# Antibody Fv replacements at the TSG101 SB domain

Target, the SB domain of human tumor susceptibility gene 101 protein (TSG101): APLYKQILNLYAEENAIEDTIFYLGEALRRGVIDLDVFLKHVRLLSRKQFQLRALMQKARKTAGLSDLY

Starting Fv: VH: EVQLVESGGGLVQPGGSLRLSCAASGFTFSDYDMNWVRQAPGKGLEWVGEISSKRHGSTTHYAESVKGRFTISRDDSKNSLYLQMNSLKTEDTAVYYCARLYNPNQPPLSPEDLDDPWGQGTTVTVSS VL: DIVMTQTPLSLSVTPGQPASISCKSSQSLLYSPNVHALNWVLQKPGQSPQRLIYEASKRDSGVPDRFSGSGSGTDFTLKISRVEAEDVGVYYCMQNLIDITFGQGTKLEIK

Here is the predicted structure of the unmutated complex.
Amino acid sequence: APLYKQILNLYAEENAIEDTIFYLGEALRRGVIDLDVFLKHVRLLSRKQFQLRALMQKARKTAGLSDLY
Amino acid sequence: EVQLVESGGGLVQPGGSLRLSCAASGFTFSDYDMNWVRQAPGKGLEWVGEISSKRHGSTTHYAESVKGRFTISRDDSKNSLYLQMNSLKTEDTAVYYCARLYNPNQPPLSPEDLDDPWGQGTTVTVSS
Amino acid sequence: DIVMTQTPLSLSVTPGQPASISCKSSQSLLYSPNVHALNWVLQKPGQSPQRLIYEASKRDSGVPDRFSGSGSGTDFTLKISRVEAEDVGVYYCMQNLIDITFGQGTKLEIK
Repeated sequence: APLYKQILNLYAEENAIEDTIFYLGEALRRGVIDLDVFLKHVRLLSRKQFQLRALMQKARKTAGLSDLY
Repeated sequence: EVQLVESGGGLVQPGGSLRLSCAASGFTFSDYDMNWVRQAPGKGLEWVGEISSKRHGSTTHYAESVKGRFTISRDDSKNSLYLQMNSLKTEDTAVYYCARLYNPNQPPLSPEDLDDPWGQGTTVTVSS
Repeated sequence: DIVMTQTPLSLSVTPGQPASISCKSSQSLLYSPNVHALNWVLQKPGQSPQRLIYEASKRDSGVPDRFSGSGSGTDFTLKISRVEAEDVGVYYCMQNLIDITFGQGTKLEIK
């Protein structure tokens, strides 16, 4: 069903952002980027992540699933 | 029930080595980052380092004060976290805690994922 | 490293009176809209540390509502509206934006 595919896609996109933020942290620690660059990108990705979490919560509620996710 | 139990503390001379263990239970250990935090007598809390989850390659990061001397490792098959301490100094004297600390970057899969469980601590004394 | 500075370092309070602890970070801890990577941790005498507040203002389960966290950016505050005897201990602010660091701690004592 399209709704469950949407939920799966939102989950996958959220995980991709999480991994990206992790590797930005690794780049900072290795000196590839500085703190200003790190924070700029983390904040942009975190804003998208916040939106995805809100969409996920709404989609799961519509599908009759747990509100926690 | 999540539990973290540290062991391996003791008395050691400066320049010596010691290996601490932390036995974890009640959660899927390999899914989580793990941390060591220490507290010198009469002093505040000091982060020692972390090791990332299996998914993120179990990569390690350390506080500057211990970098090059301490090594964090994990054995996911034994639900165990380790701290190898080499070239010990008197200022390394502390209670050492293992902790699973919440990462706001990760969406919680259950209410438990929001928790910050700490062990009871194990004492390391470095003196001549 | 992100430096965390707490004031005061020691606080003596009459039971039933309010208490306030300040924490300032060397960098903004804003992580996402309305989310700051700032935590408050209490260590009671003889016990392991326990988190009270996460994301600057969210109380952990079982934490009394007399504890409240506030602030944004680099300036954060923990308030206890009415201090009780069981609140004695050392309070730390802790950032978890990158490479966790703690404030120096604030020792809360009862007069």

The site is mostly helical. Heavy-chain CDR-H2 faces target Glu18, Asp19 and Phe22, while CDR-H3 reaches target Ile21, Gln49, Arg53 and the tail ending in Tyr69. CDR-L1 lies along the target helix bearing Val42, Arg43 and Ser46. CDR-L3 covers target Leu28, Phe38 and Leu39 and pairs with Arg29.

Every structure and outcome here is computed, and none is measured. Numbering is sequential along each chain. Each round starts from the best design so far, called the parent.

## CDR-H2 and CDR-L1

Round 1. The modeled complex suggests that heavy-chain R55H/light-chain Y31N greatly loosens binding. In the parent, heavy-chain Arg55 forms salt bridges with target Glu18 and Asp19, and light-chain Tyr31 rests on target Val42 and Ser46. The variant has no reliable pose. Losing either the positive charge or the aromatic surface could be responsible, and the parent stays.

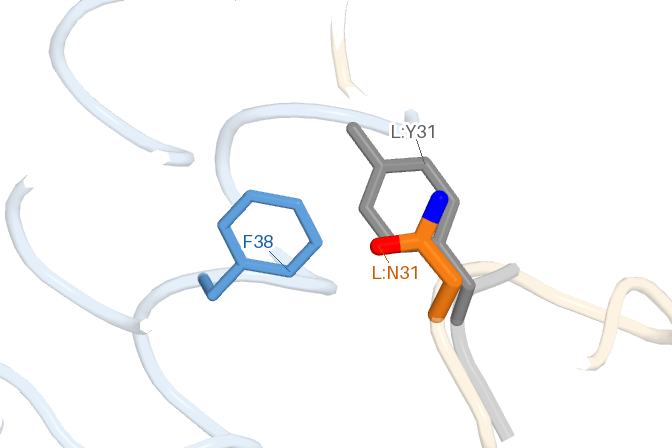
Light-chain Y31N and target Phe38, with the parent overlaid on the new pose, the old side chain gray, the new one orange and target residues blue. Dashes in these pictures mark polar contacts in a single prediction; a bond that most other predictions lack is treated as absent in the text.

Round 2. Swapping in heavy-chain H56E is predicted to leave a far weaker binder. His56 hydrogen-bonds to target Asp19 and leans on Phe22, whereas the glutamate variant cannot be placed with confidence. An acid beside target Glu18 and Asp19 plausibly adds repulsion to the loss of histidine's fit. The replacement is dropped.

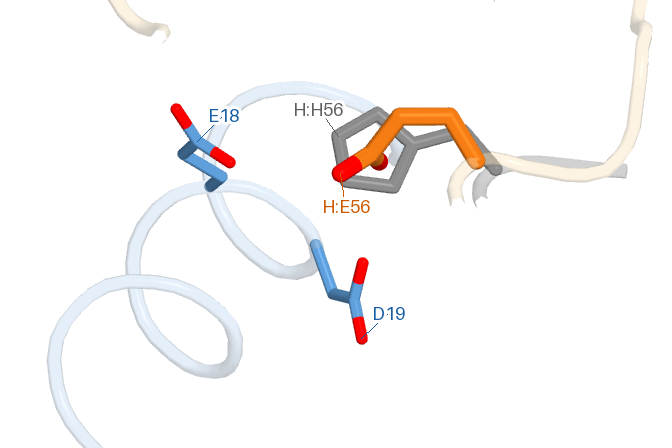
Heavy-chain H56E and target Glu18 and Asp19, with the parent overlaid on the new pose.

Round 3. The predicted affinity of heavy-chain P111Y/light-chain S32L is probably lower than the parent's. Light-chain Leu32 extends serine's contact with target Ser46 to Arg47 and Phe50, but heavy-chain Tyr111 only grazes target Leu68, where proline sits snugly. Heavy-chain Arg55 and Asn105 also lose hydrogen bonds to the target backbone, which may outweigh the added packing. The parent stays.

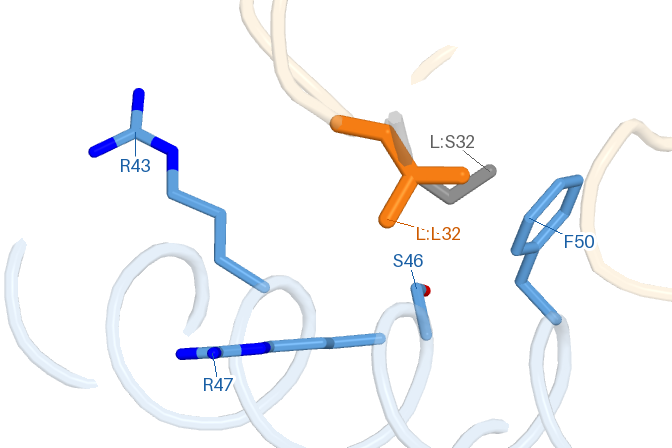
Light-chain S32L with target Arg43, Ser46, Arg47 and Phe50.

## CDR-H3 and heavy-chain position 56

Round 4. Heavy-chain N105S/P108M is predicted to benefit binding. Ser105 gives up asparagine's contacts with target Glu18 but keeps the packing on Ile21 and the backbone hydrogen bond to Gln49. Met108 lies against target Tyr69, which proline hardly reaches, and heavy-chain His56 gains packing on target Glu18 and Asp19. The loops may settle better together, though neither replacement can be credited alone. This variant becomes the parent.

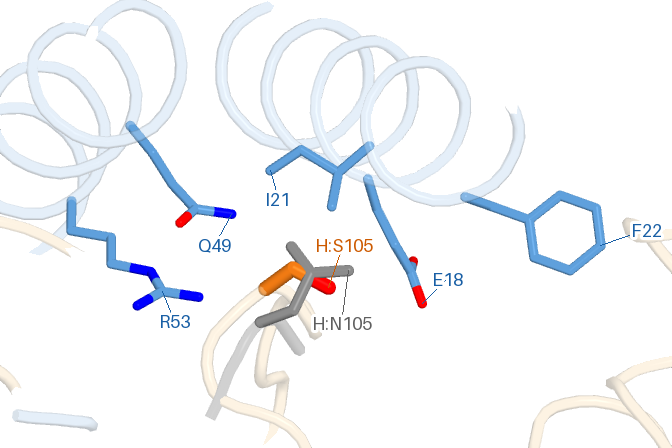
Heavy-chain N105S with target Glu18, Ile21, Phe22, Gln49 and Arg53.

Round 5. The model suggests that heavy-chain H56S loosens binding sharply. The parent's histidine nestles among target Glu18, Asp19 and Phe22, and with serine no dependable pose emerges. Serine adds no charge, so losing the ring and its hydrogen bond to Asp19 seems damaging even without repulsion. His56 is retained.

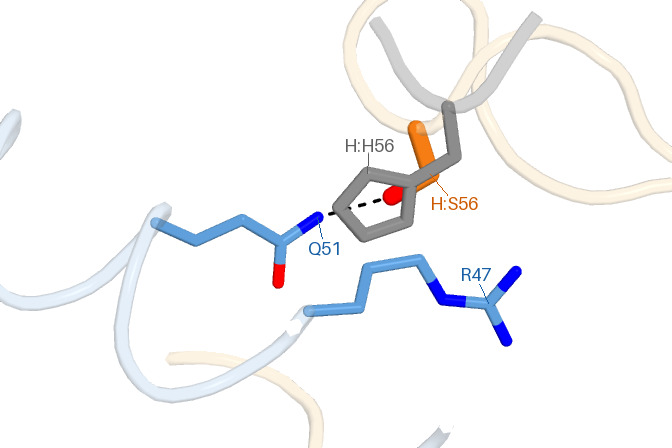
Heavy-chain H56S and target Arg47 and Gln51, with the parent overlaid on the new pose.

Round 6. Swapping in heavy-chain S105T/M108Y is expected to give a weaker binder. Thr105 keeps serine's contacts with target Ile21 and Gln49, while residue 108 shifts from target Tyr69 to Arg53. Heavy-chain Pro104 loses its backbone hydrogen bond to that arginine, and CDR-H2 loses some packing on target Asp19 and Phe22. Extra bulk at either position may displace the loops. Neither replacement is kept.

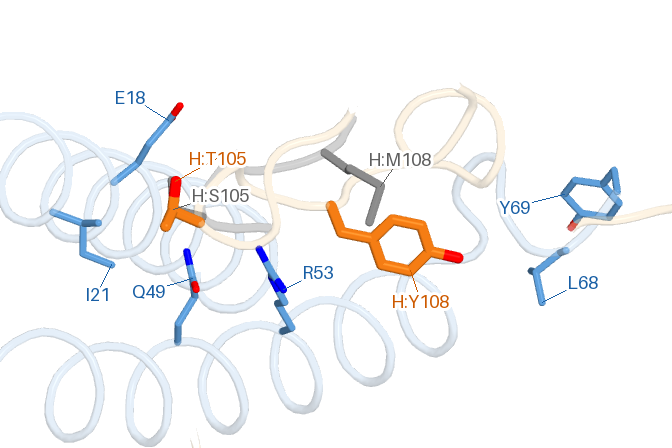
Heavy-chain S105T/M108Y with target Glu18, Ile21, Gln49, Arg53, Leu68 and Tyr69.

Round 7. The heavy-chain Q106G/P107F variant has lower computed affinity than the parent. Gly106 preserves the backbone hydrogen bond to target Arg53. Pro107 covers target Tyr11, Glu14, Asn15 and Glu18; phenylalanine covers Tyr11, Glu14 and Met56, with a backbone hydrogen bond to Glu18. Heavy-chain Met108 and Leu109 come away from target Tyr69 and Tyr11, respectively. Adding glycine while removing proline may make the loop too flexible. The parent stays.

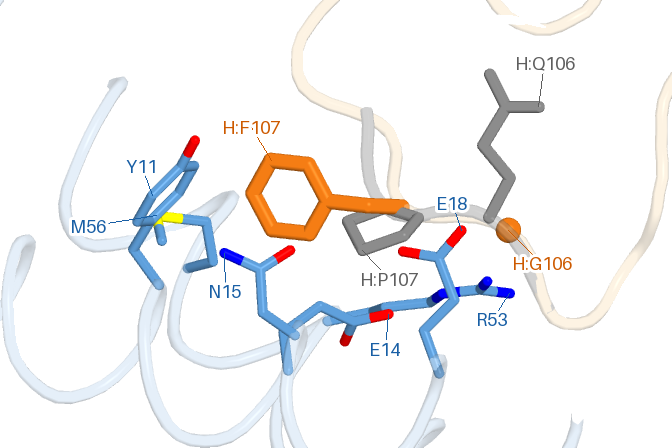
Heavy-chain Q106G/P107F with target Tyr11, Glu14, Asn15, Glu18, Arg53 and Met56.

Round 8. Heavy-chain S105Y/light-chain S32F is predicted to be about neutral for binding. Heavy-chain Tyr105 keeps serine's contacts and adds target Val42. Light-chain Phe32 spreads from target Ser46 to Gln49, Phe50 and Arg53. Heavy-chain packing lost at target Asp19, Phe22 and Tyr69 may cancel these gains, and the pair is not carried forward.

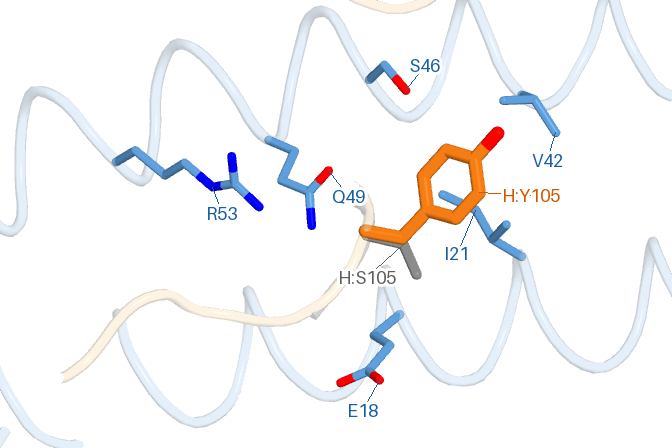
Heavy-chain S105Y with target Glu18, Ile21, Val42, Ser46, Gln49 and Arg53.

Round 9. The modeled complex indicates that heavy-chain S105G loosens binding. The backbone still hydrogen-bonds to target Gln49, but no side chain remains to meet Ile21. Farther away, heavy-chain Glu50 loses its salt bridge to target Arg29, and heavy-chain Arg55 leaves target Asn15. A side chain at 105 appears to help seat the loop, and serine stays.

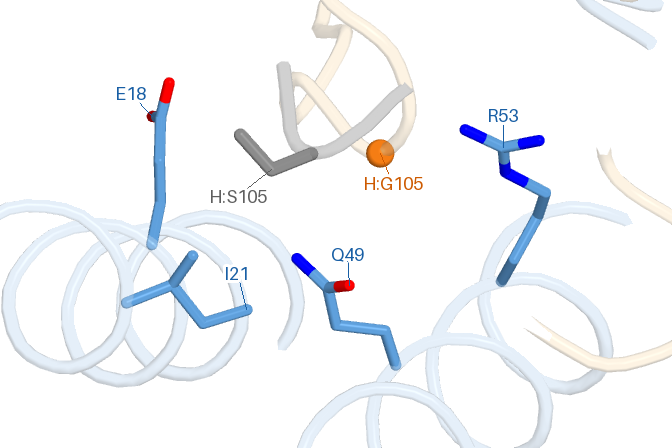
Heavy-chain S105G with target Glu18, Ile21, Gln49 and Arg53.

Round 10. Introducing heavy-chain H56Y/L109Y is predicted to leave a much weaker binder. In the parent, His56 hydrogen-bonds to target Asp19 and Leu109 touches target Tyr11; the variant's placement is too uncertain to assign contacts. The result fits a need for histidine's size and bonding geometry, although L109Y may contribute. Both are discarded.

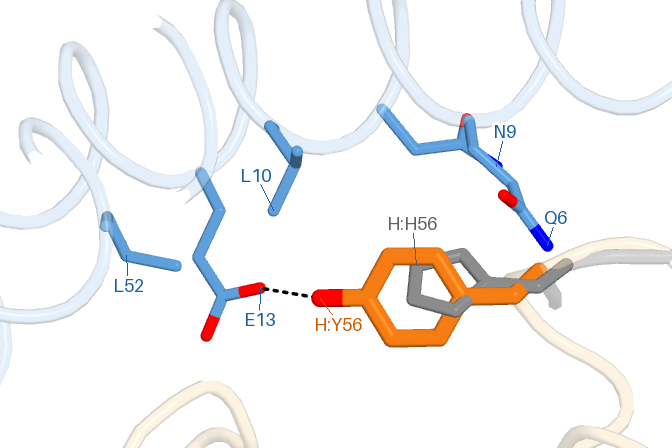
Heavy-chain H56Y and target Gln6, Asn9, Leu10, Glu13 and Leu52, with the parent overlaid on the new pose.

## The light-chain loops and the CDR-H3 prolines

Round 11. The predicted affinity of light-chain Q27I is higher than the parent's. Gln27 rests on target Leu35, yet isoleucine makes no consistent target contact in this model. A nonpolar residue may suit the surroundings of target Leu35 and Leu39, but the contacts do not explain the gain. The variant becomes the parent.

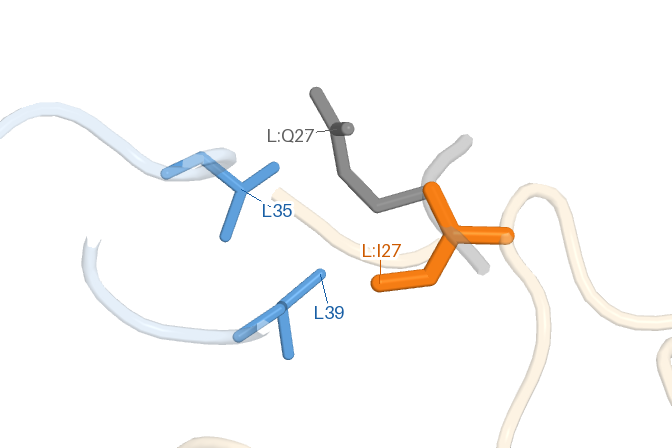
Light-chain Q27I with target Leu35 and Leu39.

Round 12. Heavy-chain H56R/light-chain D99Q is expected to be highly detrimental to binding. It removes both the histidine at target Asp19 and the light-chain salt bridge to target Arg29, and no trustworthy pose results. Positive charge may be a poor substitute for histidine's shape, even beside acids, but the two effects cannot be separated. The parent stays.

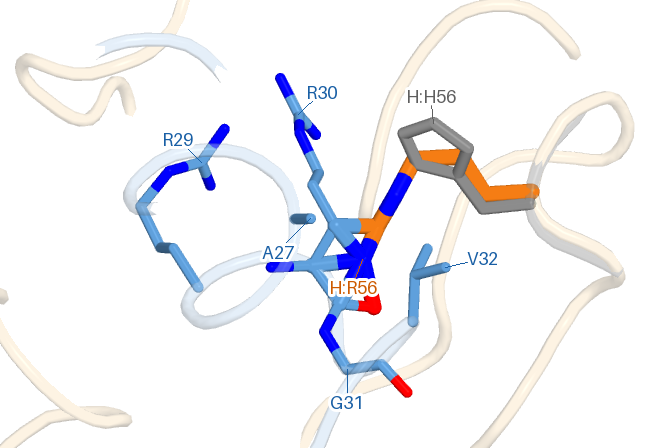
Heavy-chain H56R and target Ala27, Arg29, Arg30, Gly31 and Val32, with the parent overlaid on the new pose.

Round 13. The model suggests that heavy-chain P104E/L109I loosens binding. Glu104 keeps proline's backbone hydrogen bond to target Arg53 without adding a salt bridge, and Ile109, like leucine, touches target Tyr11. The cost may be indirect: heavy-chain His56 and Pro107 lose packing on target Asp19 and Tyr11, respectively. The pair is dropped.

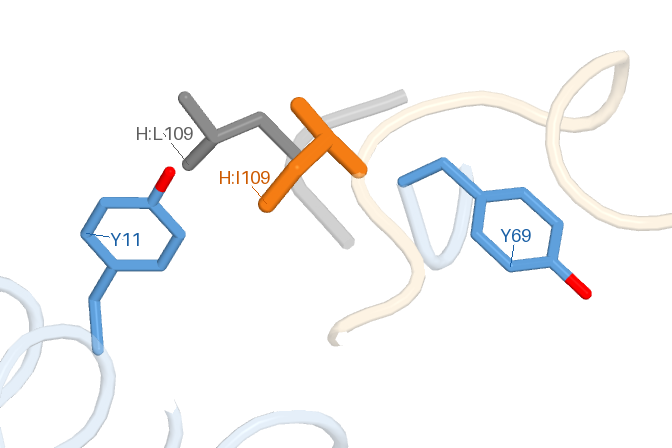
Heavy-chain L109I with target Tyr11 and Tyr69.

Round 14. Swapping in heavy-chain P107H is predicted to leave about as good a binder. Histidine gives up proline's contact with target Tyr11 but hydrogen-bonds to Asn15 and Glu18. Heavy-chain His56 and Met108 lose packing on target Asp19 and Tyr69, respectively, so the exchange looks roughly even. Pro107 stays.

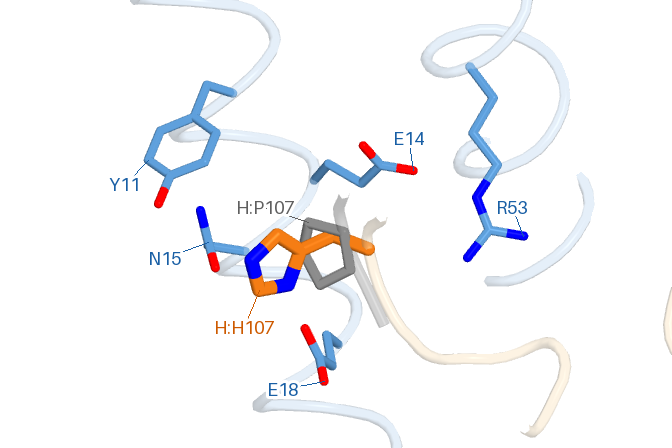
Heavy-chain P107H with target Tyr11, Glu14, Asn15, Glu18 and Arg53.

Round 15. The computed affinity of light-chain Y31F is much the same as the parent's. Removing the hydroxyl costs a hydrogen bond to target Gln49, but the ring still covers Val42 and Ser46 and now meets Ile21. The backbone bond to target Ser46 survives too. The hydroxyl seems dispensable, though the parent keeps tyrosine.

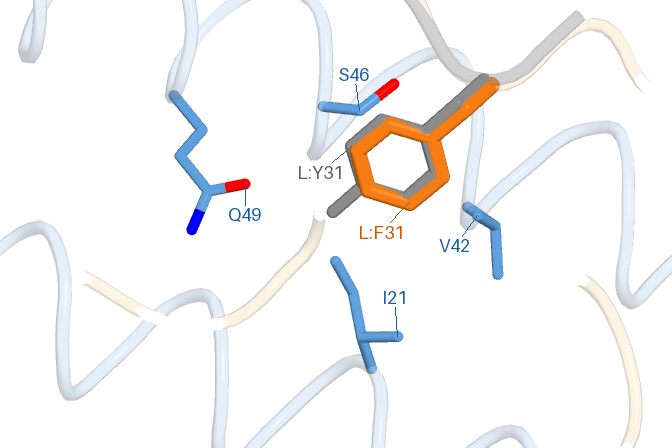
Light-chain Y31F with target Ile21, Val42, Ser46 and Gln49.

Round 16. Light-chain D99W is modeled as roughly neutral for binding. Aspartate's salt bridge with target Arg29 gives way to tryptophan packing against the same residue, while heavy-chain Thr60 and His61 gain hydrogen bonds to it. These contacts apparently make up for the lost charge pair. Asp99 stays.

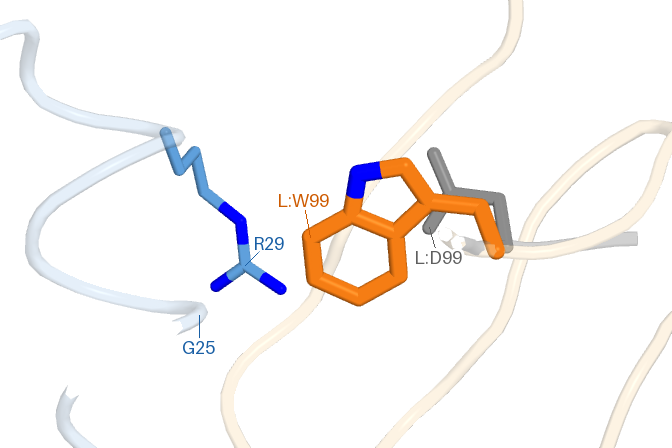
Light-chain D99W with target Gly25 and Arg29.

Round 17. The modeled complex suggests that heavy-chain P107R leaves binding essentially unchanged. Arginine adds a salt bridge to target Glu18 and a hydrogen bond to Asn15, but heavy-chain positions 107 and 109 both lose target Tyr11. As with histidine, polar gains seem to balance lost packing. The parent stays.

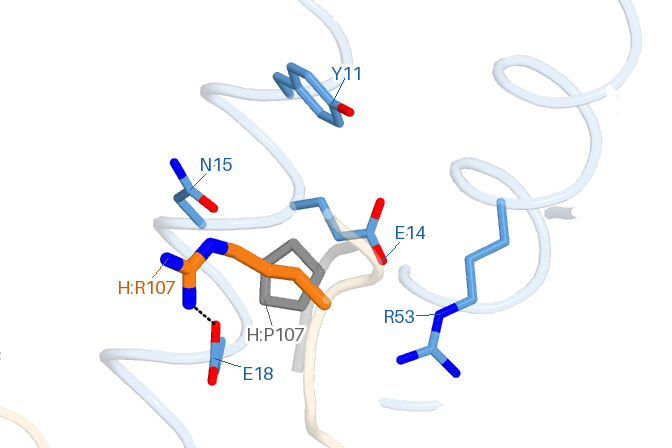
Heavy-chain P107R with target Tyr11, Glu14, Asn15, Glu18 and Arg53.

## The heavy-chain loops around target Glu18 and Arg53

Round 18. Swapping in heavy-chain S53K/M108P is predicted to give a stronger binder. Ser53 has no lasting target contact, whereas lysine reaches target Glu18 and forms a salt bridge. Position 108 returns to proline and still lies against target Tyr69. The new charge pair is a plausible cause, although it is not tested alone. This variant becomes the parent.

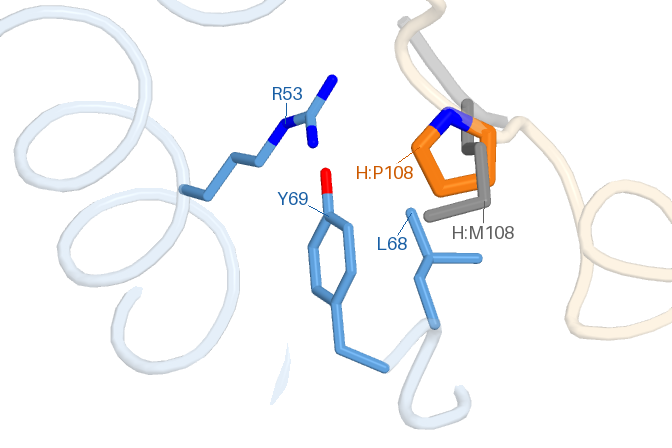
Heavy-chain M108P with target Arg53, Leu68 and Tyr69.

Round 19. The predicted affinity of heavy-chain P104T is about equal to the parent's. Threonine keeps the backbone hydrogen bond to target Arg53 and adds packing on Phe50. Perhaps offsetting this, heavy-chain Gln106 loses its own bond to that arginine, and heavy-chain Pro108 moves from target Tyr69 to Arg53. The replacement is not kept.

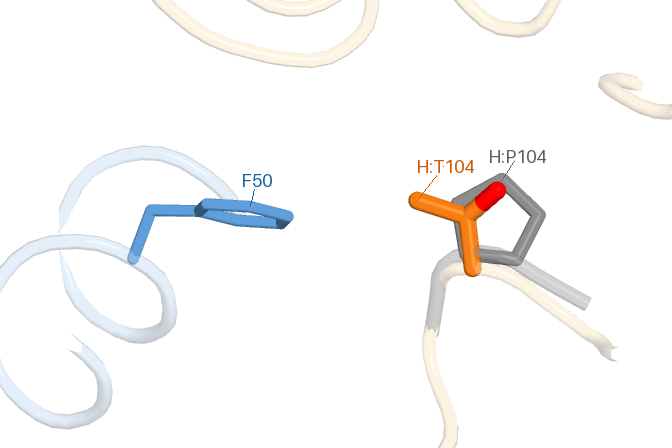
Heavy-chain P104T with target Phe50.

## The whole interface

The best design is the one from round 18: VH: EVQLVESGGGLVQPGGSLRLSCAASGFTFSDYDMNWVRQAPGKGLEWVGEISKKRHGSTTHYAESVKGRFTISRDDSKNSLYLQMNSLKTEDTAVYYCARLYNPSQPPLSPEDLDDPWGQGTTVTVSS VL: DIVMTQTPLSLSVTPGQPASISCKSSISLLYSPNVHALNWVLQKPGQSPQRLIYEASKRDSGVPDRFSGSGSGTDFTLKISRVEAEDVGVYYCMQNLIDITFGQGTKLEIK

It differs from the start by heavy-chain S53K/N105S and light-chain Q27I. It is predicted to bind far better than the starting Fv, with moderate confidence in the modeled interface.

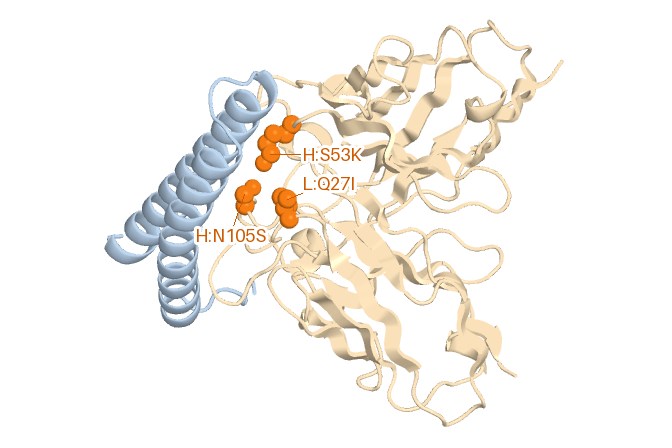
The final complex, with the target pale blue, the binder pale orange and side chains that differ from the start as orange spheres.

The predictions favor a CDR-H2 that meets target Glu18 and Asp19 with both positive charge and a close fit. Heavy-chain Lys53 and Arg55 supply the charge, and His56 fits against those acids and target Phe22. Every variant lacking that histidine fares far worse, including the single replacements by glutamate and serine.

In heavy-chain CDR-H3, they favor a backbone positioned to hydrogen-bond with target Gln49 and Arg53, and a side chain at 105 touching target Ile21. Serine serves there, and tyrosine is tolerated alongside light-chain S32F. Heavy-chain position 107 accepts proline, histidine or arginine, while either proline or methionine at 108 can cover target Tyr69.

On the light chain, the favored design has a ring at 31 over target Val42 and Ser46, with Leu97 and Ile98 against the target's nonpolar Leu28, Phe38 and Leu39. Isoleucine is preferred to glutamine at 27 and touches target Leu35 in the final model. Light-chain position 99 can meet target Arg29 with either an acid or a tryptophan.

The predictions argue against replacing heavy-chain His56, putting glycine at heavy-chain 105, and adding local contacts at the expense of those that neighboring loops already make.